Client: My target, a peptidase C39 domain-containing protein from Corynebacterium mastitidis, offers a largely helical site where oily side chains lie among acidic and basic ones. How does a nanobody cover the oily parts without stranding a charge?

The target sequence is: MFMQNLPRYPQRFSDLPKWETPKNISPEIVHQWEQRACGLACLRSLLEYYNLPVPSQWSLIKEAQSIKAFSPQGILHKKLVLLAEKHGLSGVTLATNNEFEIFELSRKIDLPAIISVKHKLPSNSPQKGGHLVVVKSTEKVNSVLLSDPSHWGKDYPVLPVTQFSSYSGRSIIIAPPMRVKKFMEEFKTQ

The starting nanobody is: QVQLQESGGGLVQAGGSLRLSCTYSGQTRRVLKFGWFRQAPGKERETVATIYTSSGITQYADAVKGRFTISRDNAKDTVYLEMNSLKPEDTAVYYCASIQLRLGGIRKANWGQGTQVTVSS

Structure prediction before any mutation:
């Protein structure tokens, strides 16, 4: 009945087990790429959530580089879907007017969503720039489960729905192919 | 597709109360939220209150917070707007709407015919 925590993978290599850190790569380059790895960490969370093999963070970074998935600010959302497809999931990108719409959708379809936020969570944090987190609605309507790959995100496995005002309006559903097919058939126009 | 019919409007003195009803028919699975909207003469239609169909979370315009309550009775397929402490500036045609989410972020609104609320001094 009650909440099941979302798997969480940190984006900083210093917050991950030591074996995750690539050998023979300068710390400067490692730091450069971990700063843009929040979307890949979200994908790792979803792979674990759906009981699929979870690649290392560096392996996903290399894979993302090979398909030119990165911008200076992070990962391109449609490219993240392509990566998910290579790992046994399907996905669709969405635009919504506000965070309550994606929470409502997550509840109706019983799936987590990756959402884009403009600031560090909780919403009054001053840090700017695109950031991706995983949310899932539950039976508790005033809060959502949260998997935030940021260093401070370990402190917020659940967050009140009022703390997402920095939501950008962009989100991504990544789930097993049949779940995505069902969702798309149910919510298509015409 | 959802069809909507409002009722309960009328003339009331300032400080009084009314309850608007919106009876709906059709499948609500794809309905993201229901809402009450209003339009005064010479003004644009504005949101008054909304209620999400799965979570039941409500949202209100600042002008009506604390005075109006939106609710939904699934057994009667009806959305209500309880309006208390009415003011002359609440005078408007009140519309019920269903908002459906479609893929690609497109919204489809289905509107009722509207019901007049007039608040006299």
């Amino acid at each position: 009945m009650f909440m099941q925590n979302l798997p969480r993978y940190p984006q900083r290599f210093s917050d991950l087990p030591k074996w995750e850190t690539p050998k023979n790569i300068s710390p400067e380059i490692v730091h450069q790429w971990e700063q843009r790895a929040c979307g890949l960490a979200c994908l790792r969370s979803l792979l674990e959530y759906y009981n699929l093999p979870v690649p290392s963070q560096w392996s996903l970074i290399k894979e993302a580089q090979s398909i030119k998935a990165f911008s200076p600010q992070g990962i391109l959302h449609k490219k993240l879907v392509l990566l998910a497809e290579k790992h046994g999931l399907s996905g669709v990108t969405l635009a919504t007017n506000n965070e309550f719409e994606i929470f409502e959708l997550s509840r109706k379809i019983d799936l987590p969503a990756i959402i884009s936020v403009k600031h560090k969570l909780p919403s009054n944090s001053p840090q700017k720039g695109g950031h991706l987190v995983v949310v899932k609605s539950t039976e508790k309507v005033n809060s959502v489960l949260l998997s935030d790959p940021s260093h401070w995100g370990k402190d917020y496995p659940v967050l009140p729905v009022t703390q997402f005002s920095s939501y950008s309006g962009r989100s991504i559903i990544i789930a097993p192919p049949m779940r995505v097919k069902k969702f798309m058939e149910e919510f298509k126009t015409q | 597709q959802v069809q909507l019919q409002e009722s309960g409007g009328g003339l009331v003195q300032a400080g009084g109360s009314l309850r608007l009803s919106c009876t709906y028919s059709g499948q609500t699975r794809r309905v993201l939220k229901f809402g009450w909207f209003r339009q005064a003469p010479g003004k644009e239609r504005e949101t008054v209150a909304t209620i999400y169909t799965s979570s039941g979370i409500t949202q209100y315009a600042d002008a009506v917070k604390g005075r109006f309550t939106i609710s939904r009775d699934n057994a009667k397929d009806t959305v209500y707007l309880e309006m208390n402490s009415l003011k002359p500036e609440d005078t408007a045609v009140y519309y019920c709407a269903s908002i459906q989410l479609r893929l690609g972020g497109i919204r489809k609104a289905n509107w009722g015919q509207g019901t007049q609320v007039t608040v006299s001094s």

Consultant: The structures and binding effects here all come from computation rather than measurement. Numbering runs sequentially along each chain, not by an antibody scheme. Substituted residues are the binder's, and their contact partners are the target's.

Client: Take R30S+L103P. Arg30 in CDR1 touches Glu186 and hydrogen-bonds to the Lys188 backbone. Leu103 in CDR3 rests against Phe183 and Met184, with a backbone hydrogen bond to Phe187. Is this candidate likely to be stickier?

Consultant: Yes, it is predicted to be stickier, and becomes the best design so far. Ser30 meets Phe187, while Pro103 meets Met184 and Phe187. The binder's Leu101 also gains Thr96, and its Arg107 gains Asn97. Proline may stiffen the loop against a hydrophobic patch, but the credit cannot be divided between the substitutions.

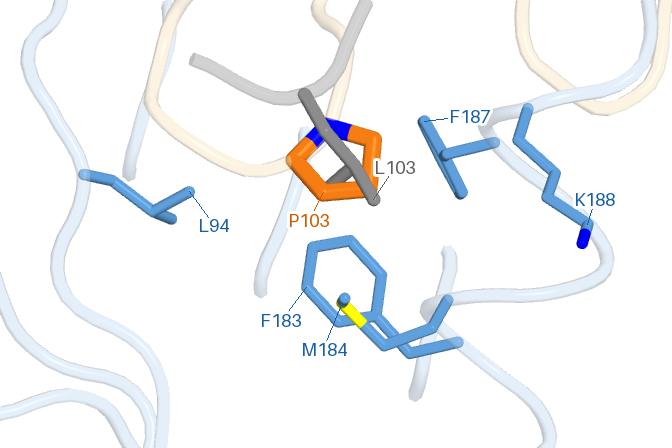
L103P is shown near Phe183, Met184 and Phe187, with the old side chain gray, the new one orange and the target's residues blue. These views use one predicted model apiece and draw its polar contacts as dashes; the discussion ignores those that don't recur across predictions.

Client: Imagine adding S54L+L101I. Ser54 in CDR2 hydrogen-bonds to the target's Arg107 and, through its backbone, Glu104. Leu101 in CDR3 touches Thr96. How would affinity compare?

Consultant: Predicted affinity is lower, so we keep neither. Ile101 still touches Thr96. Leu54 lies against the target's Arg107 and Lys108 but loses the hydrogen bond to that arginine, a possible cost.

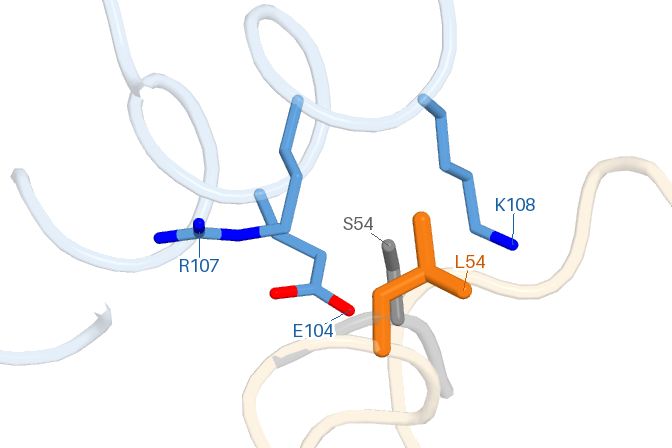
S54L is shown with the target's Glu104, Arg107 and Lys108.

Client: Arg29 in CDR1 forms a salt bridge with Glu186 and hydrogen-bonds with Lys108, despite their like charges. Is R29S likely to reinforce the interaction?

Consultant: No, it is expected to undermine it. Ser29 retains only its backbone bond to Lys108. The salt bridge and the arginine's reach apparently outweigh the repulsion.

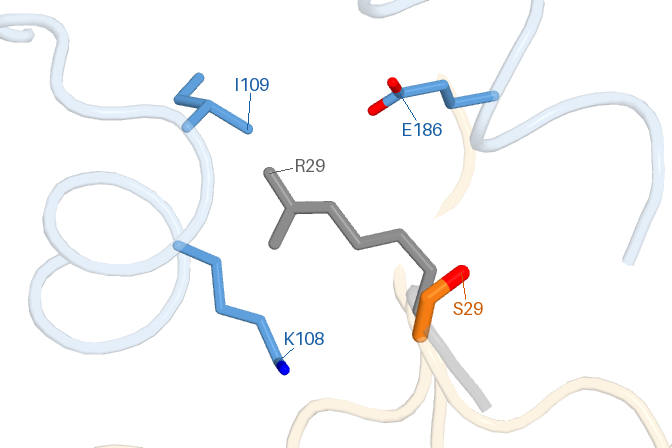
R29S is shown with Lys108, Ile109 and Glu186.

Client: Ser30 touches Phe187, and Gly104 in CDR3 only grazes the strand from Val92 to Ala95. Does S30P+G104A improve on the best design so far?

Consultant: No, predicted binding declines sharply. Pro30 still meets Phe187, but Ala104 finds no stable partner. The binder's Arg29 loses its backbone bond to Lys108, and its Leu32 leaves Leu105. Both substitutions restrict the backbone, so either might distort a loop.

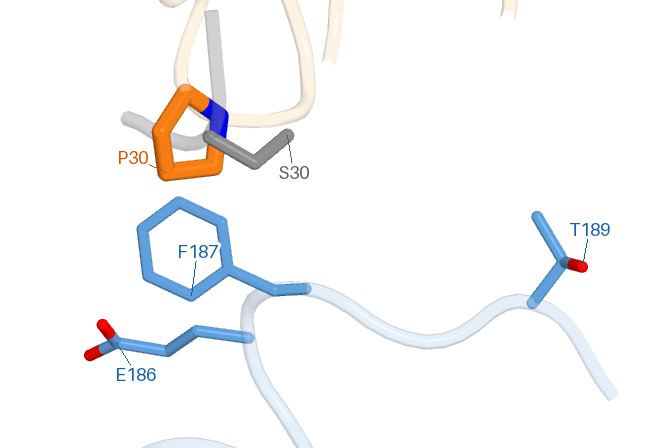
S30P is shown with Glu186, Phe187 and Thr189.

Client: Ser30 and Pro103 share Phe187, and the proline also touches Met184. Would S30Y+P103T make the binder stickier?

Consultant: No, it is likely less sticky. The binder docks differently, with Tyr30 against Asn98, Glu99 and Phe100, and Thr103 making only faint contacts. Changing both residues may dislodge the loops from Phe187.

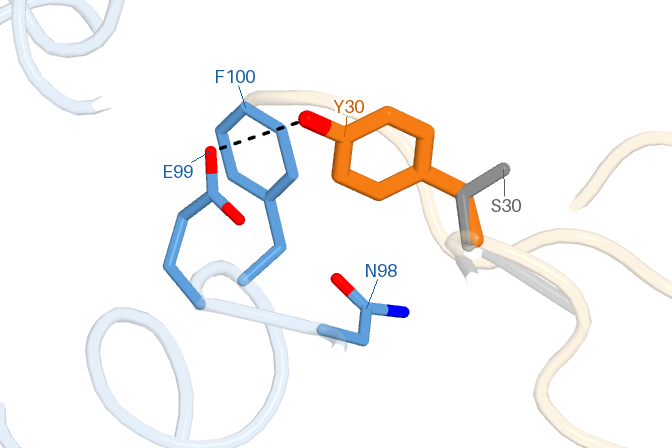
S30Y is shown near Asn98, Glu99 and Phe100, with the old binder superimposed on the new pose.

Client: Consider S30H+L32S, both in CDR1. Ser30 meets Phe187, while Leu32 lies against Glu101, Glu104 and Leu105. What happens to affinity?

Consultant: Computed affinity is much lower. Both new residues merely brush the target, and the binder's Arg29 loses its backbone bond to Lys108. Serine probably cannot replace leucine's cover of the helix, though histidine may share the blame.

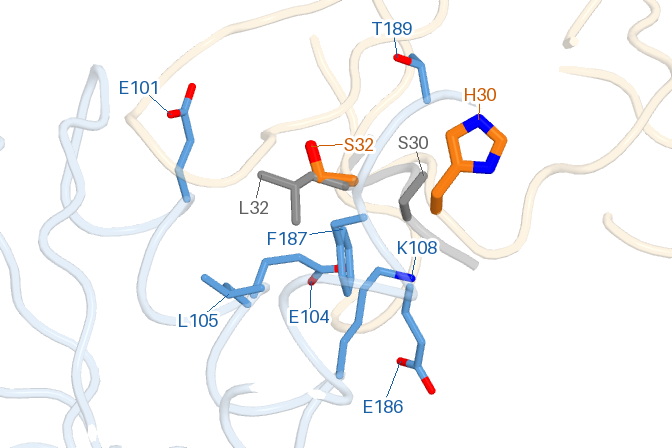
S30H+L32S is shown with Glu101, Glu104, Leu105 and Phe187.

Client: In CDR2, Tyr52 covers Phe100, Glu101 and Glu104, and Thr53 hydrogen-bonds to Glu104 and Lys108. Does Y52R+T53E reinforce the interaction?

Consultant: No, it likely undermines it. In a different pose, Arg52 forms a salt bridge with Glu101 and reaches Gln190, while Glu53 touches Asn97. The new ion pair seemingly cannot repay the lost aromatic contact and hydrogen bonds.

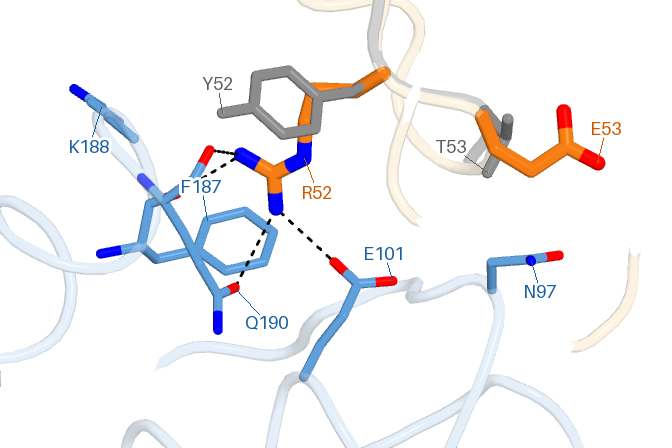
Y52R+T53E is shown near Asn97, Glu101 and Gln190, with the old binder overlaid on the new pose.

Client: Thr28 in CDR1 skims Lys108. Ser55 in CDR2 touches Val141 and hydrogen-bonds to Glu104 through both backbone and side chain. Is binding improved with T28Q+S55Y?

Consultant: No, predicted binding falls steeply, and the binder cannot be placed reliably. There are no new contacts to interpret, but tyrosine may be too large for the serine's niche.

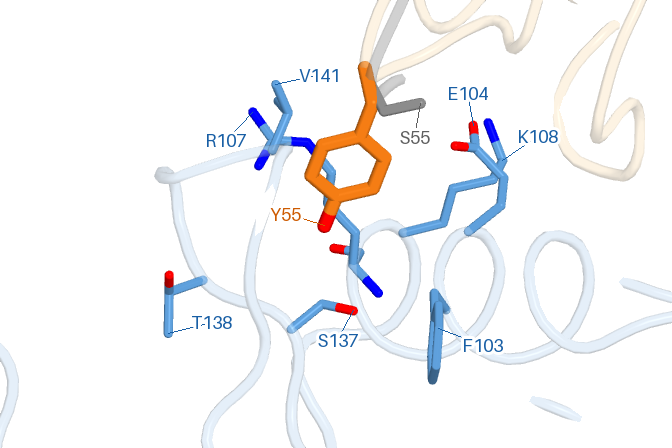
S55Y is shown near the target's Glu104, Arg107 and Val141, with the variant laid over the earlier pose.

Client: Is S54L alone likely to be stickier? Again, the serine hydrogen-bonds to the target's Glu104 and Arg107.

Consultant: No, likely less sticky. Leu54 keeps the backbone bond to Glu104 and touches the target's Arg107 and Lys108, but the hydroxyl's bond is gone, and the binder's Leu32 leaves Leu105. This charged spot seems to prefer a small polar residue, which could explain the earlier S54L+L101I result.

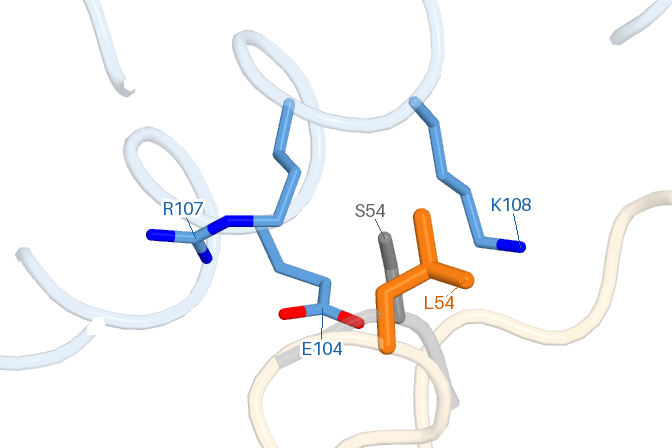
The single substitution S54L is shown with the target's Glu104, Arg107 and Lys108.

Client: Picture L101I+R107F in CDR3. Leu101 touches Thr96, and the binder's Arg107 touches Asn97 and forms a salt bridge with Glu101. Where would affinity stand?

Consultant: Predicted affinity is far lower, with no dependable docking arrangement. Phenylalanine cannot pair with the glutamate's charge, a plausible cause that this candidate does not isolate.

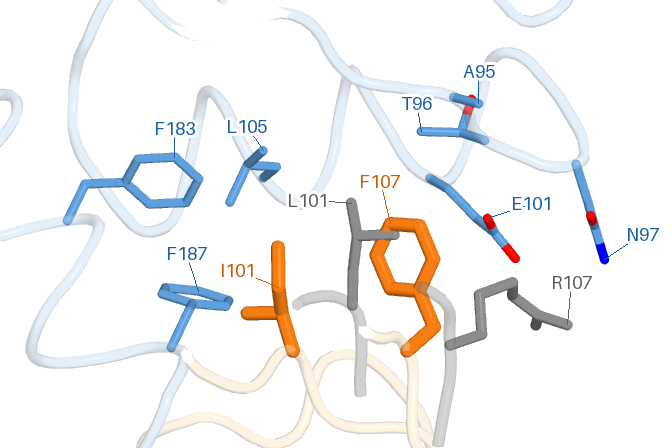
L101I+R107F is shown near Thr96, Asn97 and Glu101, with the variant superimposed on the earlier pose.

Client: Arg102 in CDR3 has only glancing contact with Leu94, Phe187 and Gln190. Would R102Y reinforce the interaction?

Consultant: No, it is predicted to weaken it. The binder sits differently, with Tyr102 just brushing Phe100 and Glu104. The arginine's sparse contacts do not explain this.

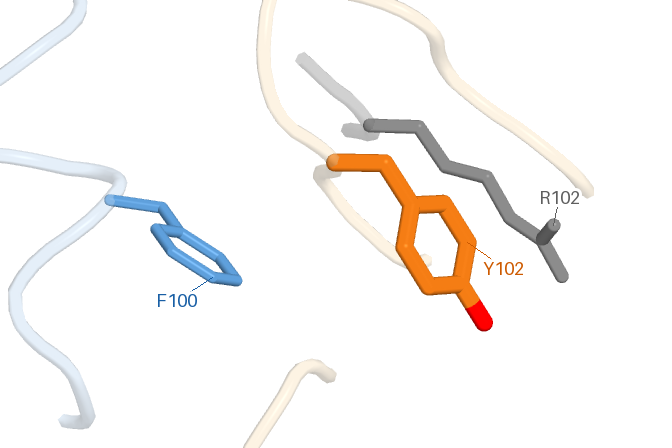
R102Y is shown near Phe100, with the old binder overlaid on the new pose.

Client: Does S30G, removing the side chain that meets Phe187, improve binding?

Consultant: No, modelled binding declines greatly. The pose changes, leaving Gly30 only faintly in contact with Asn98. Glycine may leave CDR1 too flexible to hold its place.

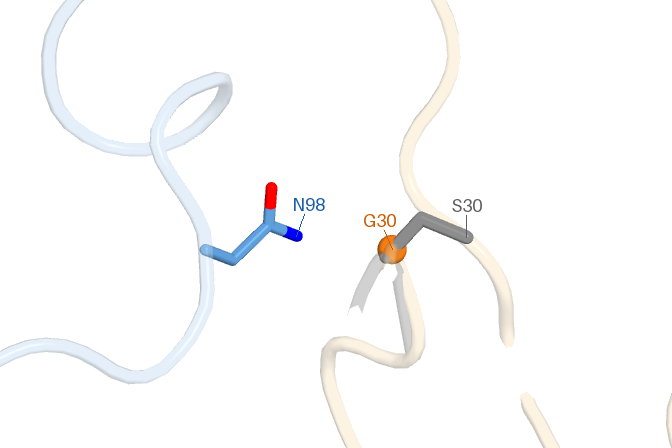
S30G is shown near Asn98, with the old binder laid over the new pose.

Client: Leu32 lies on Glu101, Glu104 and Leu105. Is L32I likely to make the binder stickier?

Consultant: No, stickiness is likely unchanged, so we retain leucine. Ile32 keeps both glutamates and loses Leu105, which the binder's Leu101 picks up. Similar hydrophobic bulk seems sufficient here.

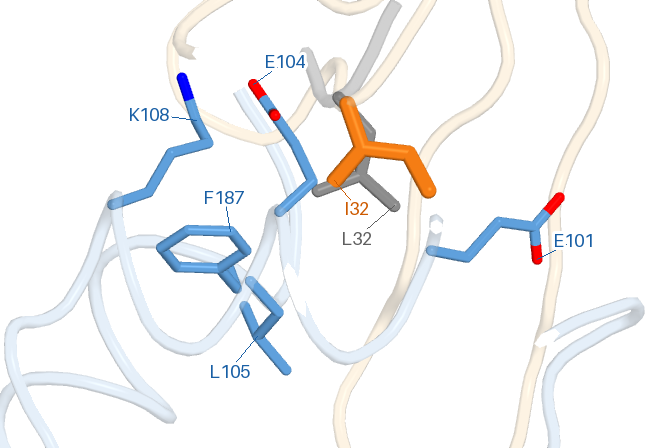
L32I is shown with Glu101, Glu104 and Leu105.

Client: Suppose the only difference is L101G, replacing the leucine that touches Thr96. How would affinity compare?

Consultant: Expected affinity is much lower. Gly101 hardly reaches the target, just skimming Phe187. Removing the side chain probably leaves a gap and loosens CDR3.

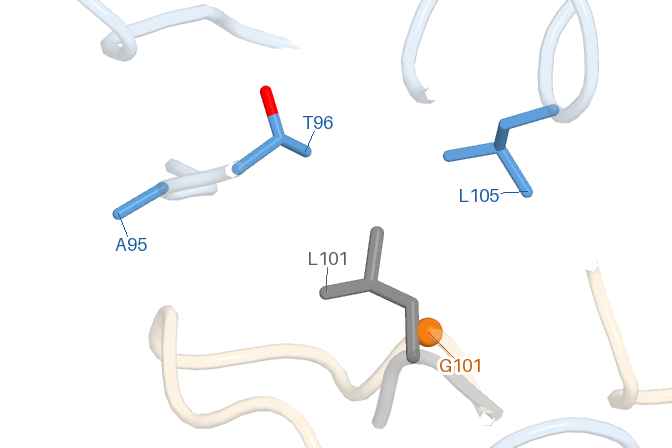
L101G is shown with Ala95, Thr96 and Leu105.

Client: Is the interaction reinforced by L101I alone, at that same Thr96 contact?

Consultant: Yes, it is likely reinforced, and this becomes the best design so far. Ile101 meets Phe187 instead of Thr96. The binder's Lys33 gains Glu101, and its Pro103 trades Met184 for Lys188. The branched side chain may fit the hydrophobic patch better. This also points to S54L and R107F as the liabilities in the earlier pairs.

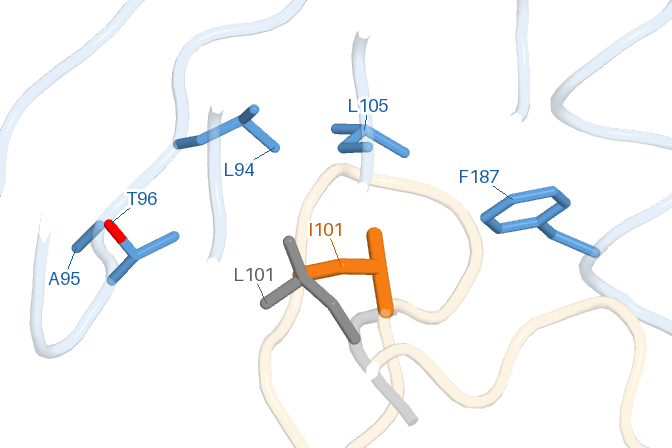
L101I is shown with Thr96, Leu105 and Phe187.

Client: Ser55 hydrogen-bonds to Glu104 and touches the target's Arg107 and Val141. Does S55L improve on our updated design?

Consultant: No, predicted binding drops sharply. Leu55 touches Phe103, Glu104 and Val141 but cannot make the hydroxyl's bond. The pose shifts, and the binder's Thr53 loses its backbone bond to Glu104. As with tyrosine, bulk here seems disruptive.

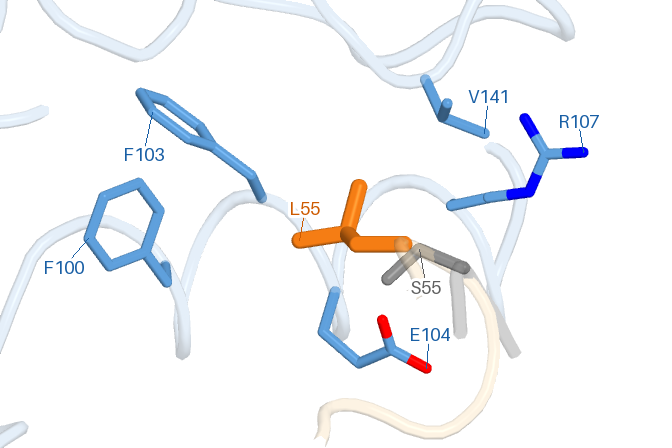
S55L is shown with the target's Phe103, Glu104 and Val141.

Client: Leu32 touches Glu101, Glu104 and Leu105, while Thr53 hydrogen-bonds to Glu104 and Lys108. Would L32I+T53S be stickier?

Consultant: No, likely less sticky. Ile32 loses Leu105, Ser53 loses Lys108, and the shifted binder's Ile101 leaves Phe187. Since L32I was roughly neutral in the previous design, suspicion falls on T53S. Threonine's methyl may help aim its hydroxyl.

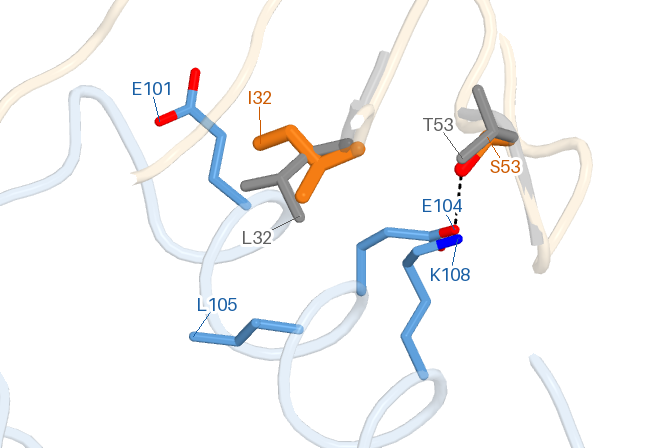
L32I+T53S is shown with Glu101, Glu104, Leu105 and Lys108.

Client: Imagine Y52N+T53K. Tyr52 hydrogen-bonds to Asn98 and covers Phe100, Glu101 and Glu104, while Thr53 bridges Glu104 and Lys108. How would affinity compare?

Consultant: Predicted affinity is far lower. The binder adopts another pose, with Asn52 grazing Glu101 and Gln190, and Lys53 touching Asn97. Replacing this pair again appears to unseat CDR2.

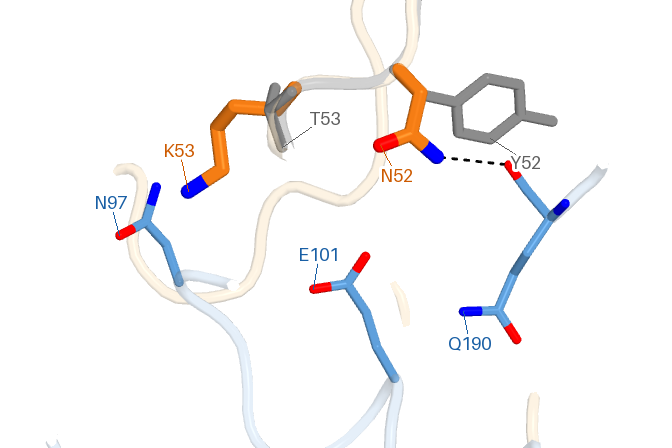
Y52N+T53K is shown near Asn97, Glu101 and Gln190, with the old binder superimposed on the new pose.

Client: Which design comes out best overall?

Consultant: The one carrying R30S+L101I+L103P. It is predicted to bind far better than the start, with a confidently modelled interface.

Its sequence is: QVQLQESGGGLVQAGGSLRLSCTYSGQTRSVLKFGWFRQAPGKERETVATIYTSSGITQYADAVKGRFTISRDNAKDTVYLEMNSLKPEDTAVYYCASIQIRPGGIRKANWGQGTQVTVSS

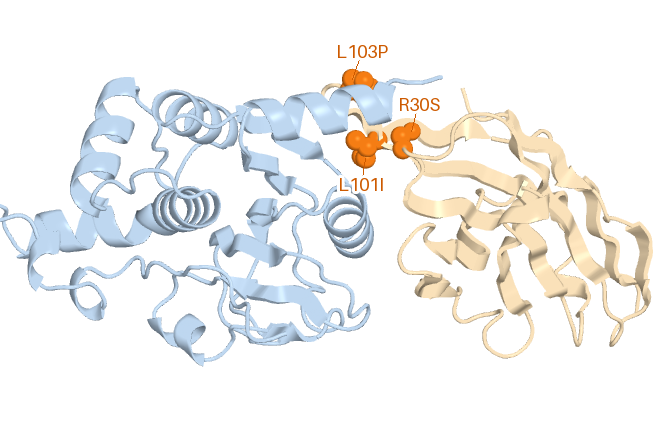
The final complex is shown with the target pale blue, the binder pale orange and the side chains that differ from the start as orange spheres.

Client: So what does this target want?

Consultant: The predictions favor small hydroxyl residues at binder positions 53 to 55, threonine followed by two serines, hydrogen-bonding around the target's Glu104 and Lys108. Beside them, they favor an aromatic Tyr52 over Phe100 and a leucine-sized hydrophobe at binder position 32. The target's Phe187 is best met by the binder's Ser30, Ile101 and Pro103, though the serine and proline arrived together. For charge pairing, the binder's Arg29 suits Glu186, and its Lys33 and Arg107 suit Glu101.

They disfavor bulk at binder positions 54 and 55, glycine at 30 or 101, tyrosine at 102, replacing Tyr52 and Thr53 together, and giving up salt bridges. Extra hydrophobic contact does not appear to repay a lost hydrogen bond on the charged face of this site.